# Side-chain changes in a minibinder against corrinoid adenosyltransferase

The target is corrinoid adenosyltransferase from Candidatus Shapirobacteria.

Target sequence: MSIVTKTGDKGETGVMGKRLSKDDVLLETIGELDELMAVMGIVKLKIKINELIIKNINNDLYKISGLLAGWKVEIDLVSKIKKMEDEIYKKEKKMKLVNRFLKPGDDLDVWLNWARTVCRRAERRMVSLNKVEKIDKNILIFINRLSDYLFILSRRQK

Starting binder sequence: SDEKLKEAMEVFKRLLNRQLRRKSYVDPEQLRNMIRAYGIIVKEIKDPEEKKKFSDEQYKIFKRIIKNSTSLSDSDKRYLRRALEEAR

Computed backbone of the complex, before any changes:
Amino acid sequence: MSIVTKTGDKGETGVMGKRLSKDDVLLETIGELDELMAVMGIVKLKIKINELIIKNINNDLYKISGLLAGWKVEIDLVSKIKKMEDEIYKKEKKMKLVNRFLKPGDDLDVWLNWARTVCRRAERRMVSLNKVEKIDKNILIFINRLSDYLFILSRRQK
Amino acid sequence: SDEKLKEAMEVFKRLLNRQLRRKSYVDPEQLRNMIRAYGIIVKEIKDPEEKKKFSDEQYKIFKRIIKNSTSLSDSDKRYLRRALEEAR
């Protein structure tokens, strides 16, 4: 029998509906990271790109999932973020194009842009998680930068 | 290689079925990208019977995702349906 209440922020709300808890949001976030890793696996199969780049991204995502699940995992997120930022900077300089009228998807690699959109969905889940359970800020920065990195990689294919 | 294509097909099928079971938000940009990926995979399949089976199975799932979505606008649904027909 459902409880019809306004229960505030104890991690549960119930009005004839589902109860949402910190664990439910956490599991959804981990699920989005699993999906992202699967799409990155297709990218590896379909794109002529340095496979080490894809392998490193997936290793980082796996470790982040472990951190979120409460496992003792060693990863230097600051270094990983800096490395992605450096790569983004380098690629933007090489493009030297200021064409801000290109539509998303018009000249983007399908596989990398698919991965980017899944990455953006994973980020939205992490933001939701952070609202109910504070998480390492660097995890949020990492997923945000990964989305930018995938976007830049996808534009190279034109 | 034929082995890599079969692996991509199996992962794609799993991901699209997961999208069908998802009751929350459907991202129109993500679904558009999956439709484009679907079209590329279909074109890569050489065996006509395998191609038809994969194409028809995924097409039906895409149509259900679009139809059942409560988060896609009517204009998104029309655009995605057109994109799906073009990819087929």

All structures and outcomes here are computational predictions, and none has been confirmed by experiment.

## Helix 1 and the polar contacts around the loop

Given tyrosine in place of Gln19, in the binder's first helix, the variant is expected to bind more weakly than the template (the best design so far, here the starting binder). The glutamine only grazes target Arg121, whereas the tyrosine hydrogen-bonds to both Arg121 and Glu35. However, binder Glu29 loses its salt bridge to target Arg120, which may outweigh the gain.

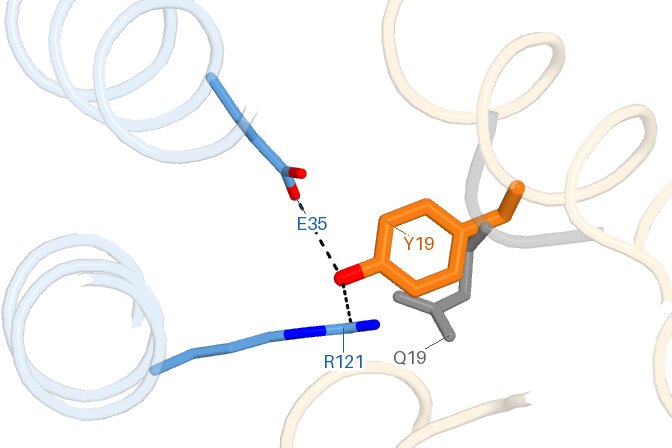
Tyrosine in place of binder Gln19 near target Glu35 and Arg121, with the old side chain gray, the new one orange and target residues blue. These views use one predicted model apiece and draw its polar contacts as dashes; the text goes by what most predictions agree on, which may be fewer bonds.

On this prediction, isoleucine in place of Leu15 would leave binding about the same. This helix 1 residue keeps its packing against target Glu35 and Trp114 but gives up Ala38 and Val39. Elsewhere, binder Ile40 gains contact with target Asp107, and binder Asn33 loses a hydrogen bond to target Asn113. The template is retained.

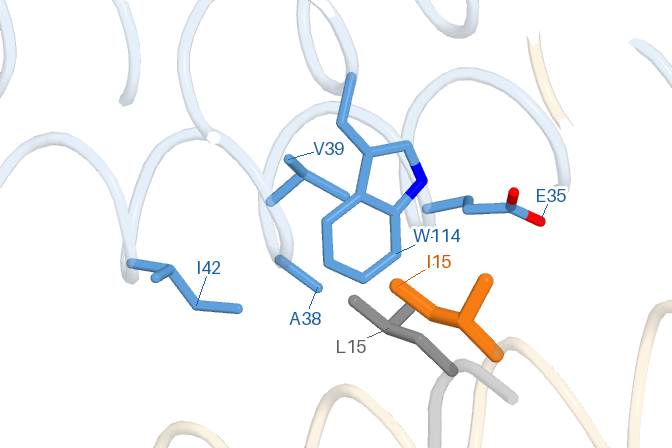
Isoleucine in place of binder Leu15, with target Glu35, Ala38, Val39 and Trp114.

The binder bearing glutamine in place of Glu29, in helix 2, is predicted to underperform the template. The glutamate forms salt bridges with target Arg116 and Arg120 and rests against Thr117, while the glutamine holds no lasting contact. Since the two are similar in size, the negative charge is probably what this arginine-rich patch requires.

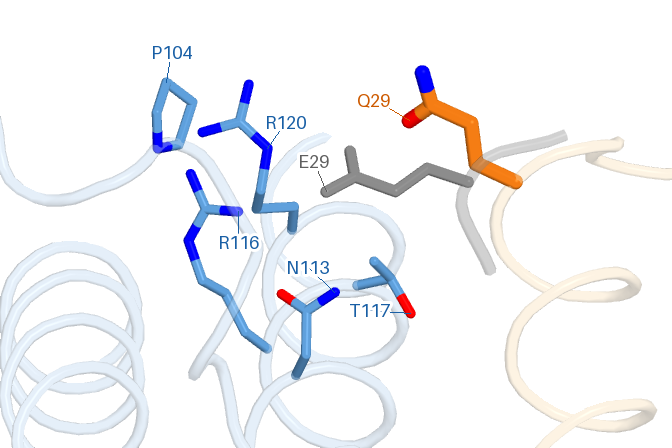
Glutamine in place of binder Glu29, with target Arg116, Thr117 and Arg120.

With tryptophan in place of Arg22, in the loop between helices 1 and 2, the variant's predicted affinity decreases. The arginine pairs with target Glu32 and Glu35, despite lying near the like-charged Arg121. The neutral indole merely brushes Glu32, so the lost salt bridges are the likely cost.

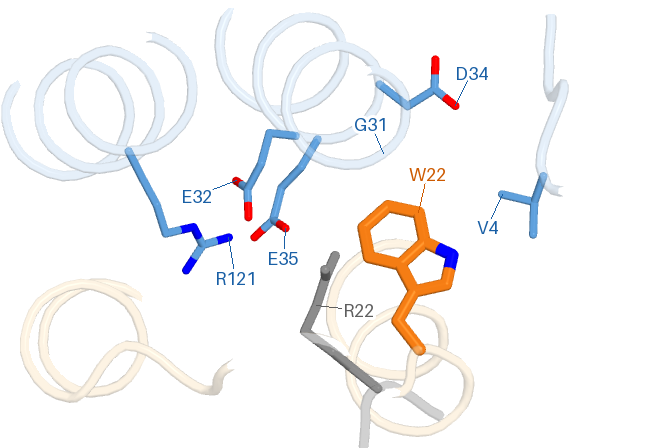
Tryptophan in place of binder Arg22, with target Glu32, Glu35 and Arg121.

## The hydrophobic center and its margins

The next variant combines tyrosine in place of Phe12 with isoleucine in place of Glu44, and it is predicted to be a far looser binder than the template. In the template, Phe12 of helix 1 lies against target Trp114, and Glu44 of helix 2 forms a salt bridge with target Lys46. The variant cannot be placed reliably on the target. Either the added hydroxyl or the removed charge could be responsible.

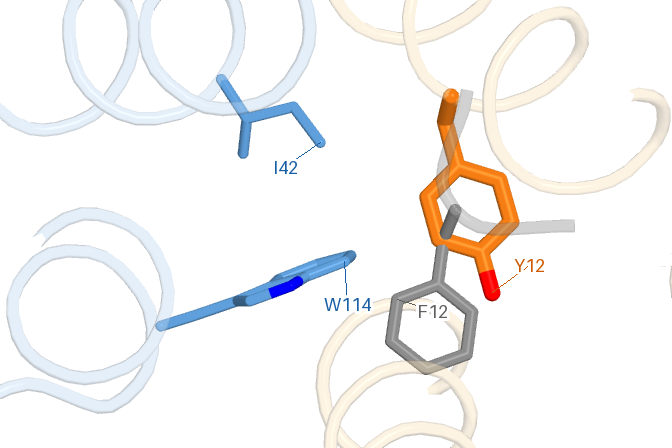
Tyrosine in place of binder Phe12, with target Ile42 and Trp114.

Given glutamate in place of Lys4 and valine in place of Leu15, both in helix 1, the variant is expected to surpass the template in binding. Glu4 preserves the packing on target Leu45 and adds a salt bridge to Lys48. Val15 still touches target Glu35 and Trp114, though no longer Ala38 or Val39. Binder Arg18 and Ile40 gain contact with target Gly31 and Asp107, respectively, while binder Asn33 loses a hydrogen bond. This comparison alone cannot divide the credit, and both changes enter the template.

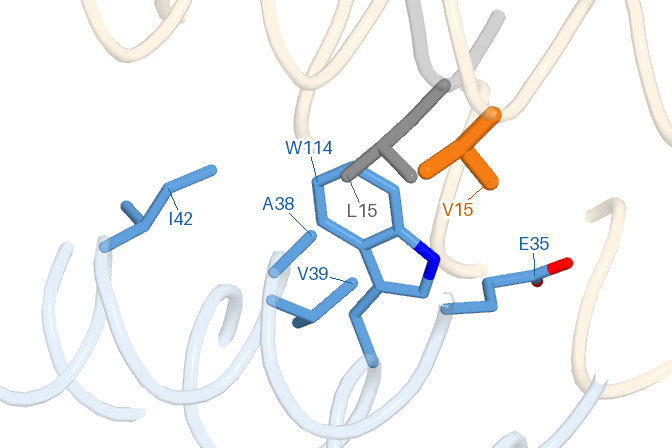
Valine in place of binder Leu15, with target Glu35, Ala38, Val39 and Trp114.

On this prediction, asparagine in place of Ile40 would make binding much weaker. The isoleucine, in helix 2, covers target Asp107, Val110 and Trp111, and with asparagine no dependable binding arrangement emerges. A small polar amide is probably a poor partner for this largely nonpolar surface.

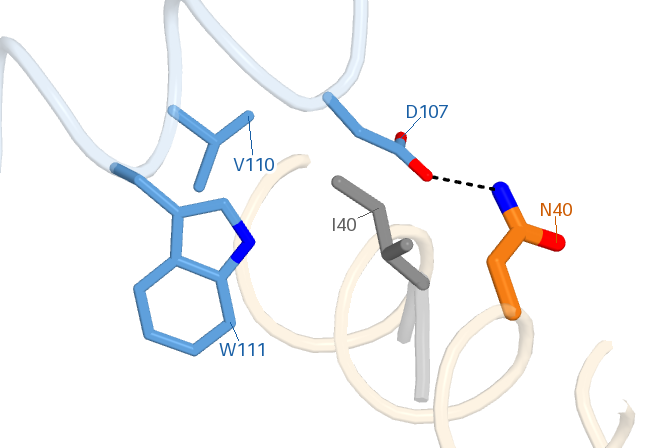
Asparagine in place of binder Ile40, with target Asp107, Val110 and Trp111.

The binder bearing alanine in place of Met34, also in helix 2, is predicted to fall far below the template. Both side chains touch target Trp114, and binder Gln19 even gains a hydrogen bond to target Arg121. The contacts do not explain the loss, although in this template the longer methionine may provide support that a methyl group cannot.

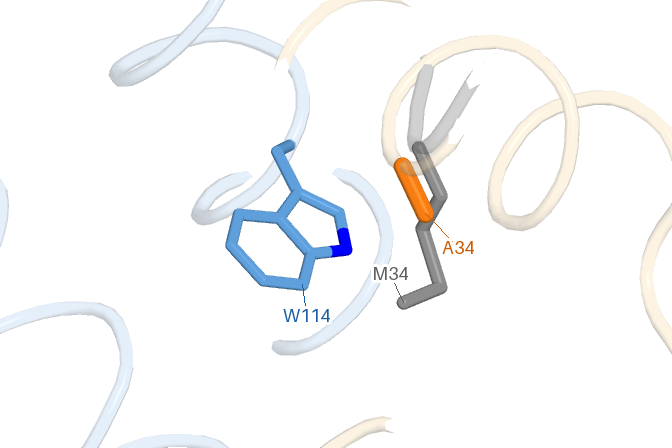
Alanine in place of binder Met34, with target Trp114.

With leucine restored in place of Val15, the variant's predicted affinity decreases. Leucine reaches target Ala38 in addition to the Glu35 and Trp114 that valine touches, yet the extra contact brings no benefit. Because Glu4 is unchanged, this comparison shows that valine itself contributes. As isoleucine earlier matched leucine, smaller size seems more important than branching, perhaps because it lets the helix settle more comfortably. Val15 stays.

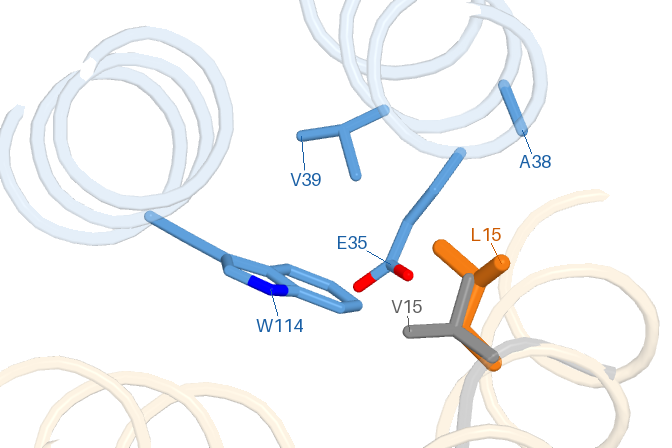
Leucine in place of binder Val15, with target Glu35, Ala38 and Trp114.

Glutamine in place of Ala37 comes next, and the result is predicted to bind far more loosely than the template. The alanine's methyl group, on helix 2, sits against target Trp111 and Trp114. The variant has no well-defined position on the target, which suggests that a long polar side chain cannot be accommodated beside these rings.

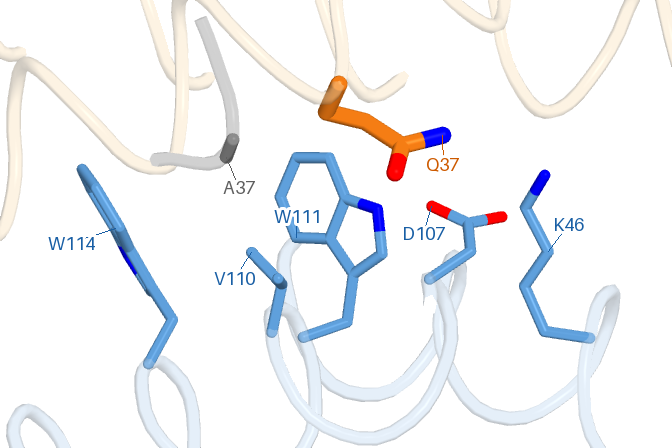
Glutamine in place of binder Ala37, with target Trp111 and Trp114.

Given tyrosine in place of Arg14, in helix 1, the variant is expected to bind better than the template. The arginine scarcely reaches target Ala38, whereas the tyrosine lies against both Ala38 and Glu35, and binder Val11 gains contact with target Val39. A flat, rigid ring plausibly covers this stretch of target helix better than a flexible charged chain. Tyr14 joins the template.

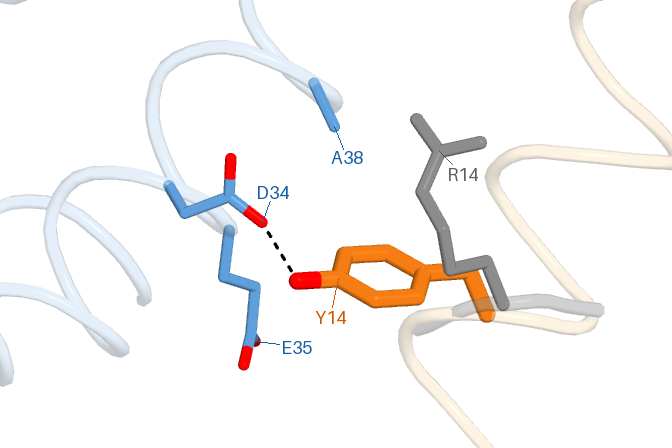
Tyrosine in place of binder Arg14, with target Asp34, Glu35 and Ala38.

On this prediction, leucine in place of Ile40 would make essentially no difference to binding. It covers the same target residues, Asp107, Val110 and Trp111. Taken with the asparagine variant, this suggests that the site needs nonpolar bulk more than a particular shape. The template keeps isoleucine.

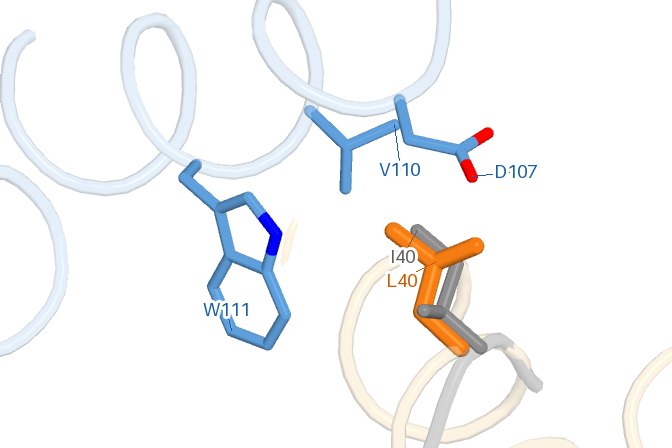
Leucine in place of binder Ile40, with target Asp107, Val110 and Trp111.

## The surface around target Glu35, Trp114 and Arg121

The binder bearing glutamate in place of Gln30, in helix 2, is predicted to outperform the template. The glutamine hydrogen-bonds to target Glu35 and Arg121 and packs against Thr117. Glutamate keeps Thr117, gives up Glu35 and lies along Arg121 in a salt bridge, a charge pairing that probably drives the gain. In the binder's loop, Ser24 gains a hydrogen bond to target Arg125, and Tyr25 meets target Arg124. Binder Tyr14 loses contact with target Ala38, and binder Arg18 loses a salt bridge to target Glu32. Glu30 is carried forward.

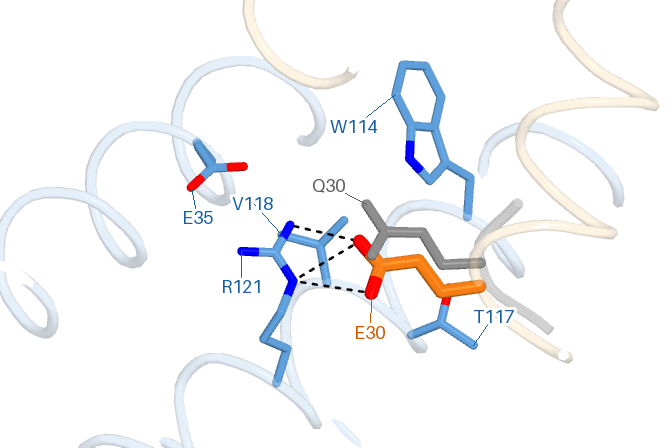
Glutamate in place of binder Gln30, with target Glu35, Thr117 and Arg121.

With glutamate in place of Arg18, in helix 1, the variant's predicted affinity is maintained. The arginine touches target Gly31 and forms a salt bridge with Glu35, whereas the glutamate brings a like charge against Glu35. Binder Tyr14 and Ser24 also lose hydrogen bonds. Compensation may come from binder Arg22, which gains a salt bridge to target Glu28, and from Tyr14 regaining target Ala38. Arg18 stays in the template.

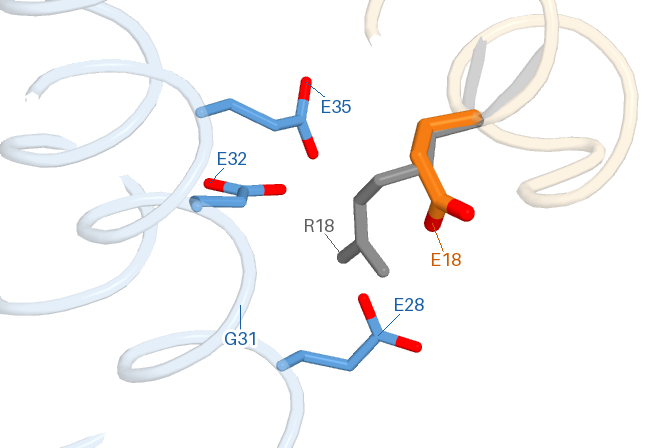
Glutamate in place of binder Arg18, with target Glu28, Gly31 and Glu35.

Histidine in place of Asn33 is evaluated together with tryptophan in place of Met34, and the variant is predicted to be a much looser binder than the template. Asn33 hydrogen-bonds to the backbone of target Asn113 and packs against Asn113 and Trp114, while histidine retains only Trp114. Trp34 extends beyond Trp114 to target Glu35, Ala38 and Val39, but binder Tyr14, Arg18 and Arg22 each lose contacts. The large indole may displace its neighbors, though its effect cannot be separated from that of the histidine.

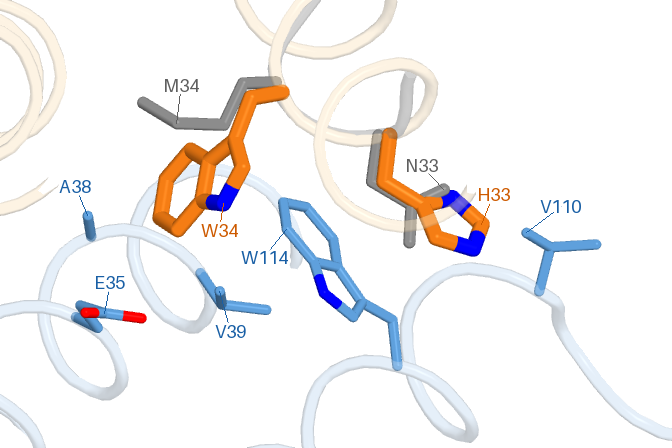
Histidine and tryptophan in place of binder Asn33 and Met34, with the old binder laid onto the new pose and target Glu35, Ala38, Val39 and Trp114 shown.

Given alanine in place of Met34, now on a template containing Tyr14 and Glu30, the variant is expected to equal the template in binding. Alanine again touches target Trp114, and binder Arg22 gains packing against target Glu32. The same change was very costly earlier, so the improved interface may depend less on methionine, although the contacts do not establish why. Met34 is retained.

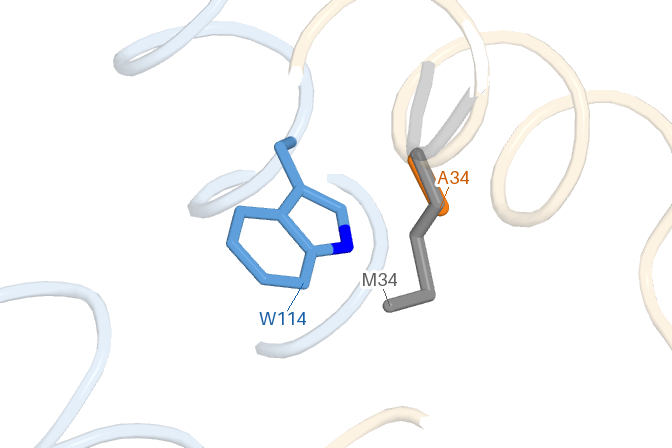
Alanine in place of binder Met34, with target Trp114.

On this prediction, tyrosine in place of Phe12 together with leucine in place of Glu30 would make binding weaker. Tyr12 preserves the contact with target Trp114. Leu30 keeps target Thr117 but loses both the packing and the salt bridge with Arg121, and binder Tyr14 and Ser24 lose hydrogen bonds. The missing charge is a plausible cause, but neither change is tested alone.

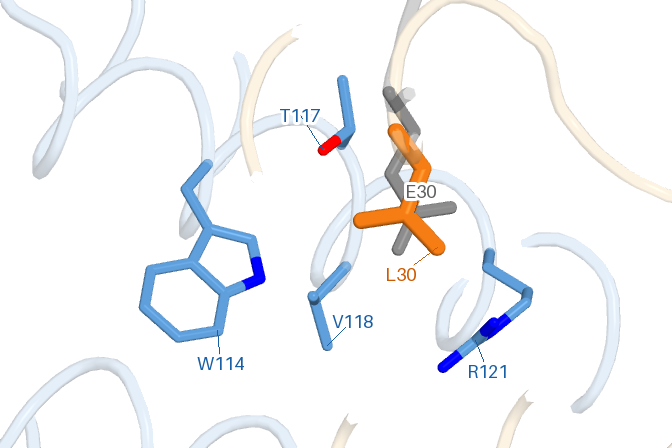
Leucine in place of binder Glu30, with target Thr117 and Arg121.

The binder bearing tyrosine in place of Glu30 is predicted to underperform the template by a wide margin. The ring spreads across target Trp114, Thr117, Val118 and Arg121 and hydrogen-bonds to Glu35, but the salt bridge is gone. Binder Tyr14 and Arg18 lose their packing on target Glu35, and Tyr14 also loses its hydrogen bond to target Asp34. Broader coverage apparently cannot offset the lost charge and the disturbance to helix 1.

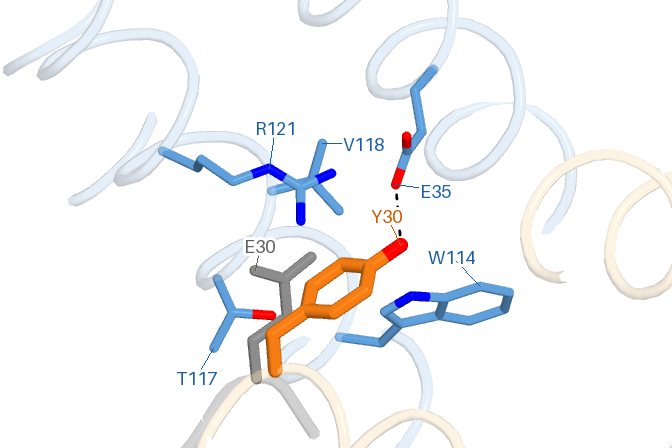
Tyrosine in place of binder Glu30, with target Glu35, Trp114, Thr117, Val118 and Arg121.

## The interface as a whole

The best design carries Glu4, Tyr14, Val15 and Glu30. It is predicted to bind far better than the starting binder, with a confidently modelled interface.

Final binder sequence: SDEELKEAMEVFKYVLNRQLRRKSYVDPEELRNMIRAYGIIVKEIKDPEEKKKFSDEQYKIFKRIIKNSTSLSDSDKRYLRRALEEAR

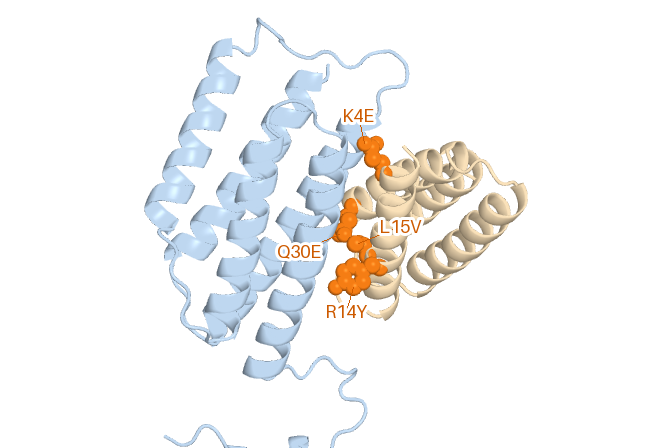
The final complex, with the target pale blue, the binder pale orange and side chains that differ from the start as orange spheres.

The predictions favor a closely fitted nonpolar center over target Val110, Trp111 and Trp114. The binder is best served by a small side chain at position 37, isoleucine or leucine at 40, and compact valine at 15. Phe12, Met34 and Ile41 complete the packing on the tryptophans, and Asn33 hydrogen-bonds to the target backbone. Methionine is the safer choice at 34, since alanine is tolerated only in the later template.

Around this center, the predictions favor complementary charges. Glutamates at binder positions 29 and 30 engage target Arg116, Arg120 and Arg121, while binder Arg22 pairs with target Glu32 and Glu35. Position 18 accepts either charge. Tyrosine at 14 covers target Glu35 and hydrogen-bonds to Asp34. Binder Glu4 pairs with target Lys46 in the final model, though its separate contribution is untested.

The predictions argue against polar amides at positions 37 and 40, neutral replacements at 22, 29 and 30, and aromatic bulk at 19 or 30. On this target, a side chain that touches more residues is often a poor trade if its neighbors lose their own contacts.